# Tuning a nanobody against a bacterial HEPN domain-containing protein

The starting design is a 119-residue nanobody (VHH) that sits against a mostly helical surface of a bacterial HEPN domain-containing protein. All structures and binding effects described here are predicted by computation rather than measured at the bench.

Target sequence: MTNIEYWLTSSKDDFDTTEKLFASKKYNHSLFFVHLALEKILKAIIVSKTNKPALPIHDLVRLAESVILKLSEEEKIQLAEISTFNVAARYDDYKLQFYKKATLDYATKWIEIAKKLYSRFEKLI

Starting nanobody: QWQLVESGGGLVQAGGSLRLSCTASGFTVSKYVMGWYRQTAGNEREWVAFIFPLGSKIYADSVKGRFTISRDNAKNTVYLQMNSLKPEDTAVYYCATDYSRNGEDYDYWGQGTPVTVSS

In silico complex, binder last:
């Protein structure tokens, strides 16, 4: 399996997990996995475009800027918000705060935004 | 008062098609995540497909490529187009929505419409 195939397959698995967790009303977990899916598809693009290993970072804006020449201001704000979902999963104090924040309405909004970003990024491979 | 009314179920041969409809009253379907669930005898309800307020859609693996969820905002109606039906799709199909009010989550369900797929 090539490095591109690895990141892309892993990204699609995480996005599938995102959808299943949303359907199961596990919104905080769904949001964590949508971050992973976006991170991994951006890493697939980086490997595809540069033929070099992707940086081992979680910041979606930095990953996107390394290979995508034009992000709208809205897209940068959206990727920055989605990047916070990974922090919430790694630190106990933030897990409780994020669990309370990850309501039905919040998850509905951010899953839909993330799906649109993912579709755009998928087309760049 | 919120209500969801499903229709379009019936008996169909394997490989056939059906379109389910869910008409809402008391609320606007485009403001909420609207979904289809199904339940076979002796099992819990399982999700099938959701449509989001801005039109994004998600599907269970078992139905991807065969079922399509859609919405007609003018009719306040959600549809489930079911193609290439299999006996495993036999179930009672429910339309549902989740919403939040006063910091609490609620759901509404229709009465269900039965679908039988014969081999």
């Amino acid at each position: 399996m090539t490095n591109i195939e690895y990141w892309l397959t892993s990204s699609k698995d995480d996005f599938d997990t995102t959808e299943k967790l949303f359907a199961s009303k596990k919104y905080n977990h769904s949001l964590f996995f949508v971050h992973l899916a976006l991170e991994k598809i951006l890493k697939a693009i980086i490997v595809s475009k540069t033929n070099k290993p992707a940086l081992p970072i979680h910041d979606l804006v930095r990953l996107a800027e390394s290979v995508i020449l034009k992000l709208s201001e809205e897209e940068k704000i959206q990727l920055a918000e989605i990047s916070t979902f990974n922090v919430a999963a790694r630190y106990d104090d933030y897990k409780l705060q994020f669990y309370k924040k990850a309501t039905l309405d919040y998850a509905t909004k951010w899953i839909e935004i993330a799906k649109k970003l993912y579709s755009r990024f998928e087309k760049l491979i | 008062q919120w209500q969801l009314v499903e229709s379009g179920g019936g008996l169909v041969q394997a490989g056939g098609s059906l379109r389910l409809s869910c008409t809402a009253s008391g609320f606007t379907v485009s403001k909420y995540v609207m979904g289809w669930y199904r339940q076979t005898a002796g099992n819990e309800r399982e999700w099938v497909a959701f449509i989001f307020p801005l039109g994004s859609k998600i599907y269970a693996d078992s139905v991807k490529g065969r079922f399509t969820i859609s919405r007609d905002n003018a009719k306040n109606t959600v549809y489930l187009q079911m193609n290439s039906l299999k006996p495993e799709d036999t179930a009672v199909y429910y339309c549902a929505t989740d919403y939040s009010r006063n910091g609490e989550d609620y759901d509404y369900w229709g009465q269900g419409t039965p679908v039988t797929v014969s081999s």

Residues are numbered sequentially along each chain, not by an antibody scheme. The binder's CDR2 supplies much of the interface: Phe50 and Phe52 meet at target Phe22, while Leu54, Gly55 and Ser56 hydrogen-bond through their backbone to target Glu112. Val33 of CDR1 rests on target Phe22 and Thr108, and framework Trp47 covers target Lys20 and Ala23. Salt bridges link binder Asp61 to target Lys20, binder Lys64 to target Asp16, and CDR3's Asp98 and Asp107 to target Lys25.

Each mutant is built on and compared with the current lead, the best design so far.

## 1. S100P

The binder bearing S100P is predicted to stick to the target less well than the starting design. Ser100, in CDR3, only grazes target Leu104 and Asp105, yet the mutant cannot be placed reliably on the target. Such light contacts explain little; proline may instead restrict the loop's backbone.

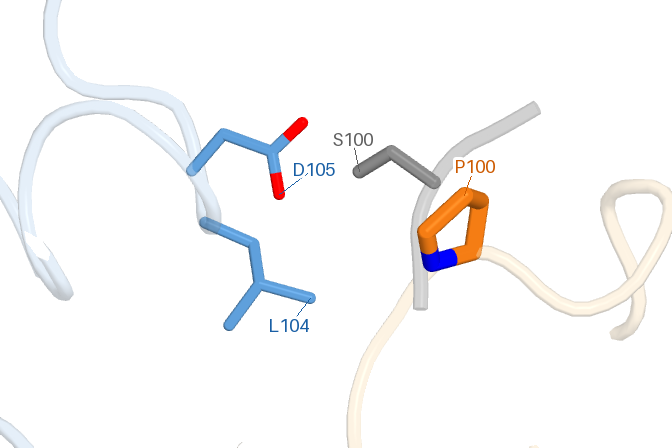
S100P is overlaid on the earlier pose, with the old side chain gray, the new one orange, and target Leu104 and Asp105 blue. In every panel, a dashed line is a polar contact in that particular model; the text counts only contacts that most of the models share.

## 2. F52V

Modelled binding after F52V is worse than that of the current lead. The binder's Phe52 ring nestles among target Phe22, Thr108, Ile111 and Glu112, whereas the mutant has no well-defined binding position. Valine is also hydrophobic, but is probably too short to span this patch.

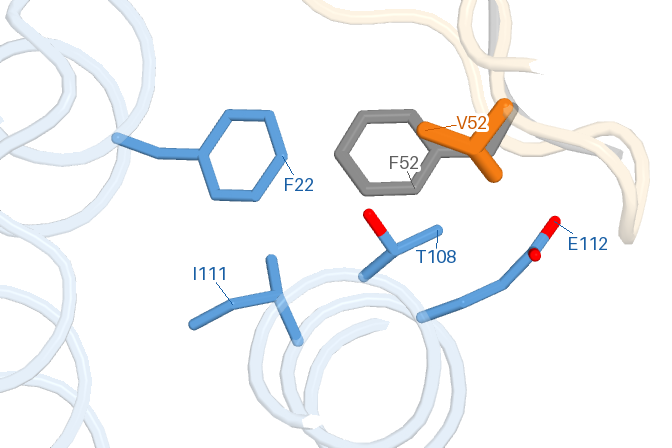
F52V is overlaid on the earlier pose beside target Phe22, Thr108, Ile111 and Glu112.

## 3. P53R

In the presence of P53R, computed binding appears diminished. Pro53 of CDR2 lies against target Thr108, and with arginine the arrangement of the complex becomes uncertain. Proline limits backbone motion, so its loss may loosen the turn that faces target Glu112.

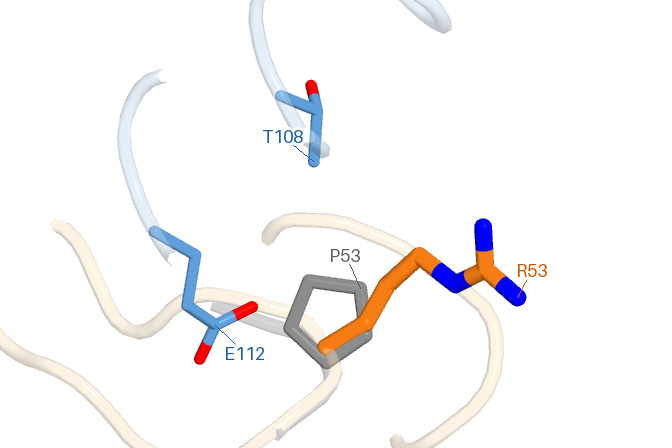
P53R is overlaid on the earlier pose near target Thr108 and Glu112.

## 4. L54S

Were the binder to take on L54S, the expected result would be weaker binding. Its Leu54 meets target Glu112 through both packing and a backbone hydrogen bond. Serine could in principle keep that bond but offers far less nonpolar surface, which may be why no convincing fit emerges.

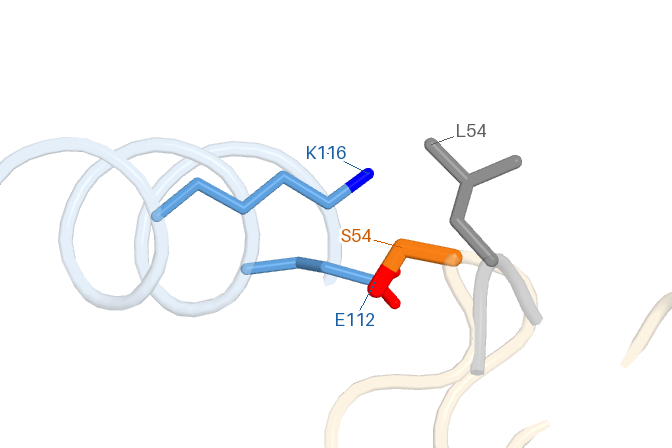
L54S is overlaid on the earlier pose near target Glu112 and Lys116.

## 5. I58A

If I58A is introduced, binding is predicted to weaken. Ile58, at the end of CDR2, leans on target Glu19; the mutant's contacts cannot be assigned with confidence. Even a charged residue like glutamate has methylene groups to pack against, and alanine probably falls short of them.

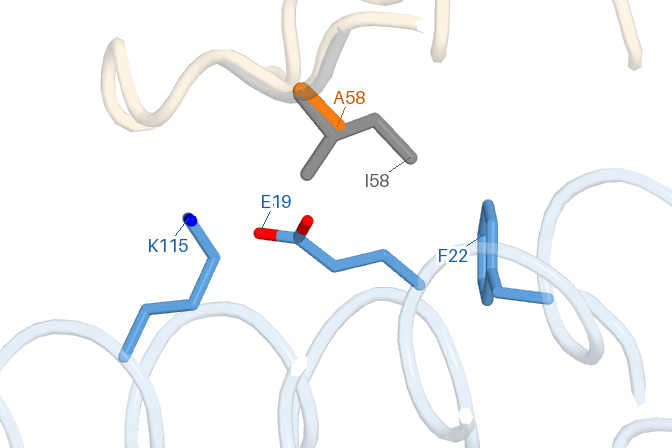
I58A is overlaid on the earlier pose with target Glu19, Phe22 and Lys115.

## 6. P53K

In silico, P53K should lower affinity for the target. The substitution removes the ring that touches target Thr108 and leaves the binder's placement unclear. Like arginine, lysine is long, flexible and positive, so these two mutants cannot separate an effect of charge from the loss of proline.

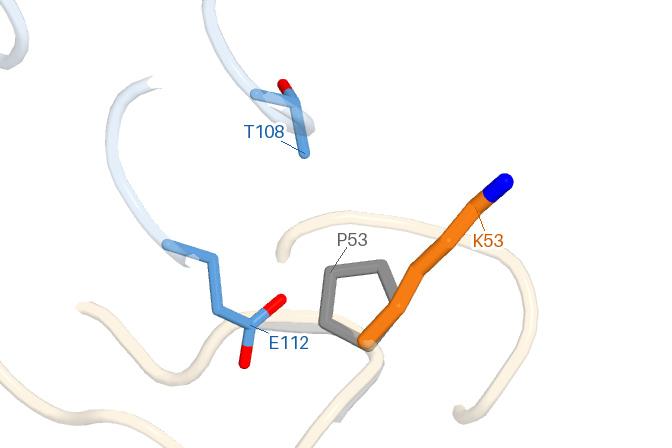
P53K is overlaid on the earlier pose near target Thr108 and Glu112.

## 7. F52I

The binder carrying F52I is expected to hold the target more weakly than the current lead. Phenylalanine's contacts around target Phe22 and Ile111 give way to an uncertain fit. Isoleucine is larger than valine but still branched near the backbone, suggesting that aliphatic bulk is a poor stand-in for a flat ring here.

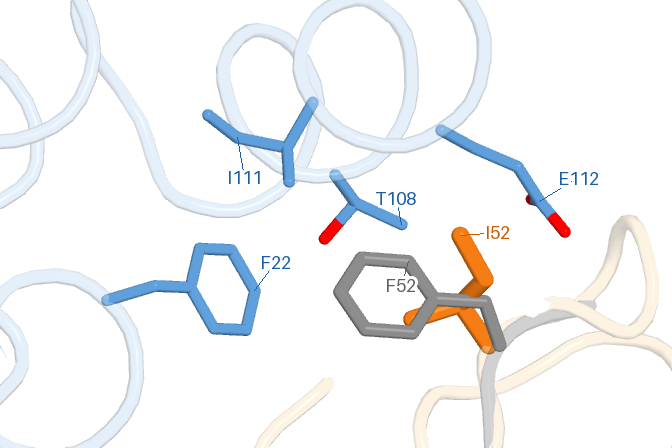
F52I is overlaid on the earlier pose beside target Phe22, Thr108, Ile111 and Glu112.

## 8. Y59F

Predicted binding after Y59F is on par with that of the current lead. Neither tyrosine nor phenylalanine at this CDR2 position makes lasting contact with the target, so the hydroxyl seems to matter little to the interface. The substitution is not carried forward.

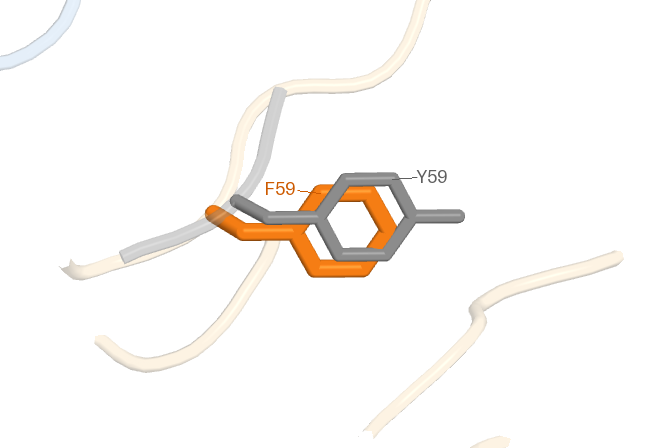
Y59F is shown with no target residue close enough to be drawn.

## 9. L54D

With L54D present, modelled binding appears reduced. Leucine's packing against target Glu112 is exchanged for a carboxylate near that acidic residue, and the complex is poorly defined. Repulsion may contribute, although neutral serine also does worse than leucine.

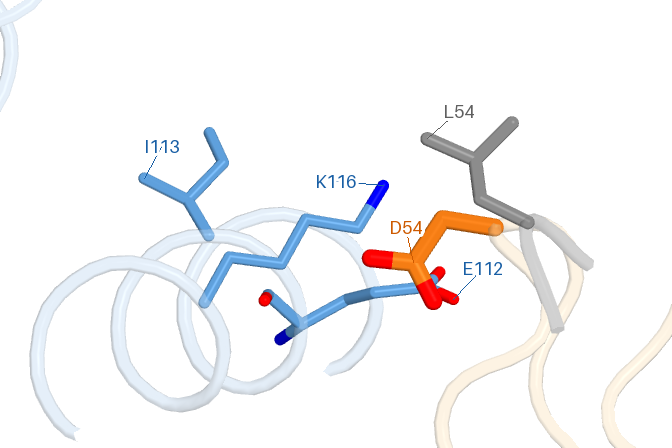
L54D is overlaid on the earlier pose near target Glu112, Ile113 and Lys116.

## 10. L54K

Were the binder to adopt L54K, the predicted result would be a drop in binding. Lysine might seem a natural partner for target Glu112, but no dependable model of that pairing emerges. With neutral, negative and positive replacements all falling behind, the likeliest common cause is the loss of leucine's nonpolar shape.

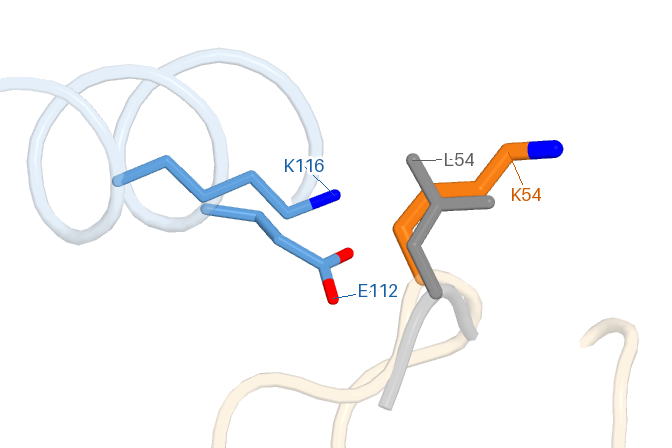
L54K is overlaid on the earlier pose near target Glu112 and Lys116.

## 11. P53M

If P53M is introduced, binding is expected to decline. Once again, removing the proline beside target Thr108 leaves the binder without a settled position. Methionine is uncharged, so proline's compactness or rigidity is a better explanation than charge for all three results here.

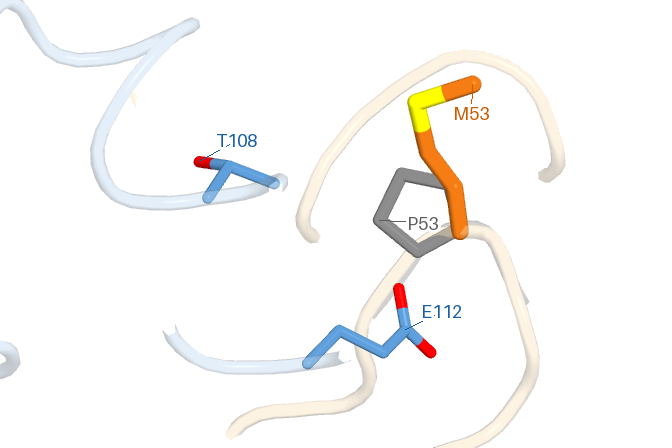
P53M is overlaid on the earlier pose near target Thr108 and Glu112.

## 12. D98W

By computation, D98W should raise affinity greatly. Asp98 of CDR3 forms a salt bridge with target Lys25 and touches target Leu104. Tryptophan gives up both interactions and lies against Lys25 instead, while binder Leu54 picks up a contact with target Lys116.

An exposed salt bridge often yields little, because both charges are already well served by water. A broad indole ring against the long lysine side chain plausibly gains more by burying surface. This mutant becomes the current lead, and D98W is carried forward.

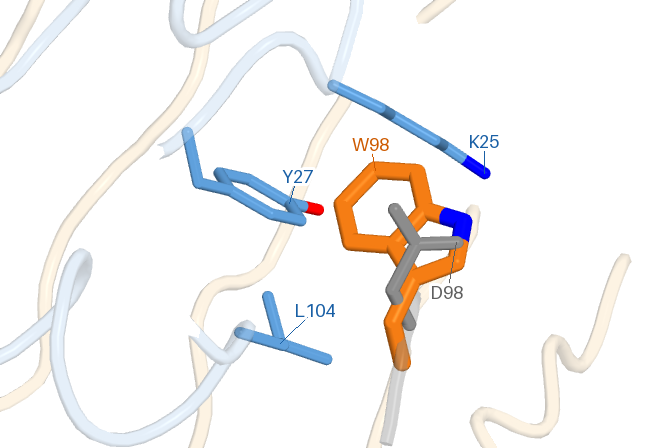
D98W is shown with target Lys25, Tyr27 and Leu104.

## 13. F50E

The binder bearing F50E is predicted to stick far less well than the current lead. Its Phe50 covers target Phe22 and Ala23, and with glutamate no trustworthy complex is found. Burying a charge against these nonpolar side chains probably means shedding water with little in return.

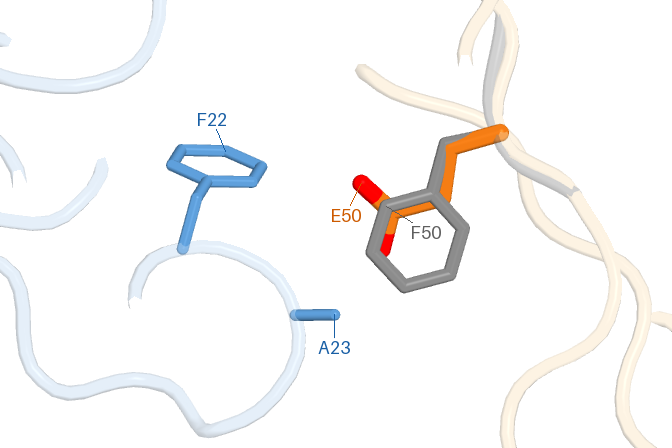
F50E is overlaid on the earlier pose beside target Phe22 and Ala23.

## 14. S56Q

Computed binding after S56Q is far worse than that of the current lead. Binder Ser56 hydrogen-bonds to target Glu112 through both backbone and hydroxyl, and sits against target Lys115. The mutant's placement is unresolved. Glutamine can also donate hydrogen bonds, but probably reaches too far for this close arrangement.

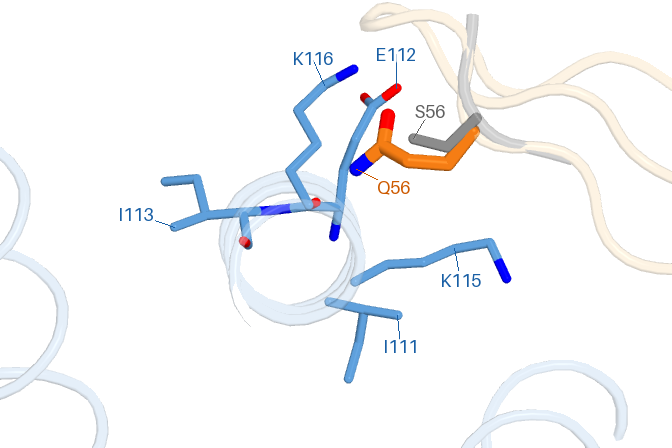
S56Q is overlaid on the earlier pose among target Ile111, Glu112, Ile113, Lys115 and Lys116.

## 15. F52Y

In the presence of F52Y, predicted binding appears sharply diminished. The ring that fits among target Phe22, Thr108, Ile111 and Glu112 is retained, yet the binding mode becomes doubtful. The added hydroxyl may find neither room nor a suitable partner. Together with valine and isoleucine, tyrosine points to a site closely matched to phenylalanine.

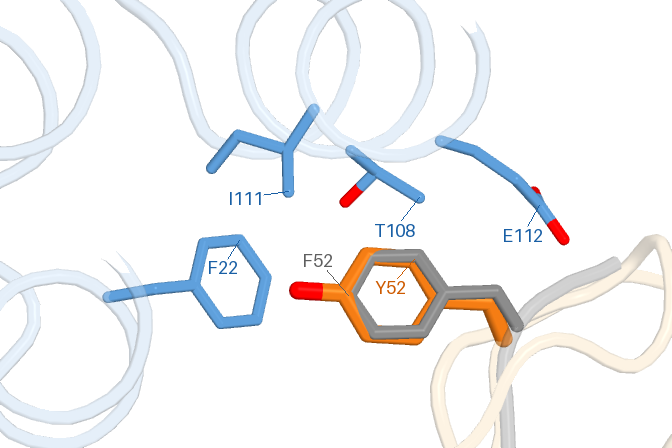
F52Y is shown with target Phe22, Thr108, Ile111 and Glu112.

## 16. S56N

Were the binder to take on S56N, the expected result would be a large loss of binding. Serine's hydrogen bonding to target Glu112 has no clear counterpart, since the mutant cannot be positioned with confidence. Although shorter than glutamine, asparagine may still crowd a space suited to a small hydroxyl.

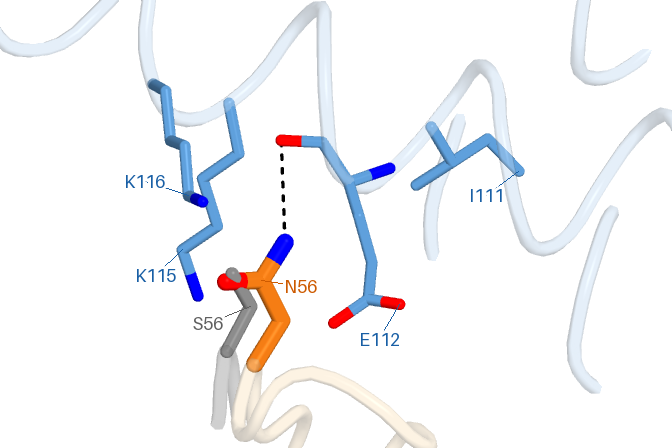
S56N is shown with target Ile111, Glu112, Lys115 and Lys116.

## 17. F50M

If F50M is introduced, binding is predicted to improve. Methionine keeps phenylalanine's contacts with target Phe22 and Ala23, and the binder's framework Tyr37 gains a hydrogen bond to the backbone of that alanine. Unlike glutamate, methionine preserves the nonpolar character of the site, and its flexibility may let the surfaces settle together more easily. F50M joins D98W in the current lead.

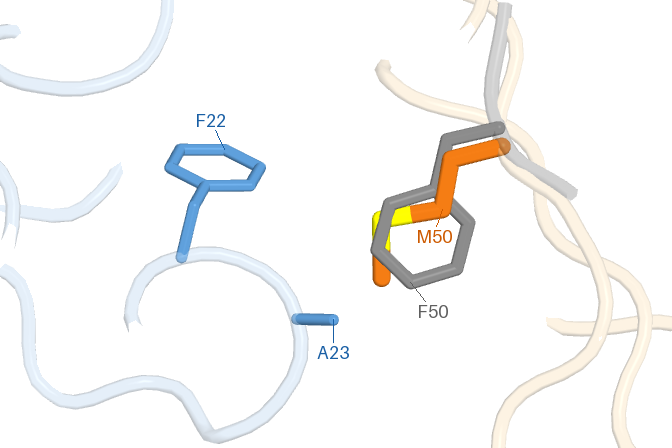
F50M is shown with target Phe22 and Ala23.

## What this target wants from a binder

The best design overall is D98W+F50M. It is predicted to bind far better than the start, with moderate confidence in its modelled interface.

Final nanobody: QWQLVESGGGLVQAGGSLRLSCTASGFTVSKYVMGWYRQTAGNEREWVAMIFPLGSKIYADSVKGRFTISRDNAKNTVYLQMNSLKPEDTAVYYCATWYSRNGEDYDYWGQGTPVTVSS

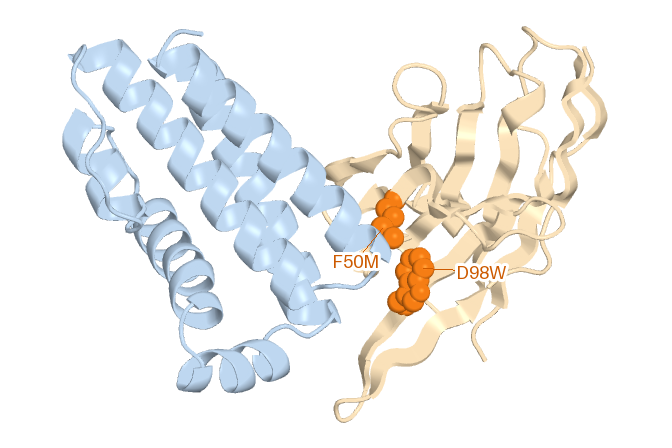
The final complex shows the target in pale blue, the binder in pale orange, and the D98W and F50M side chains as orange spheres.

The predictions favor well-fitted nonpolar side chains around target Phe22, Ala23, Thr108 and Ile111. Binder position 52 does best with phenylalanine, while position 50 prefers methionine to phenylalanine and fares badly with glutamate. Binder Val33 and Trp47 add to this surface, though neither is varied here.

Around target Glu112, they favor an intact CDR2 turn, with rigid Pro53, nonpolar Leu54, the Gly55 backbone and the small hydroxyl of Ser56, followed by Ile58 to reach target Glu19. At target Lys25, packing by binder Trp98 is preferred to an aspartate salt bridge, and binder Tyr37 also hydrogen-bonds to that lysine in the final model. The framework salt bridges to target Asp16 and Lys20 persist, their contribution untested.

The changes to avoid, by these predictions, are shrinking binder Phe52 or Ile58, adding a hydroxyl to Phe52, enlarging Ser56, replacing Pro53 with a long side chain, and putting proline at position 100. Polar or charged residues at position 54 are also disfavored, even when their charge looks complementary to the target.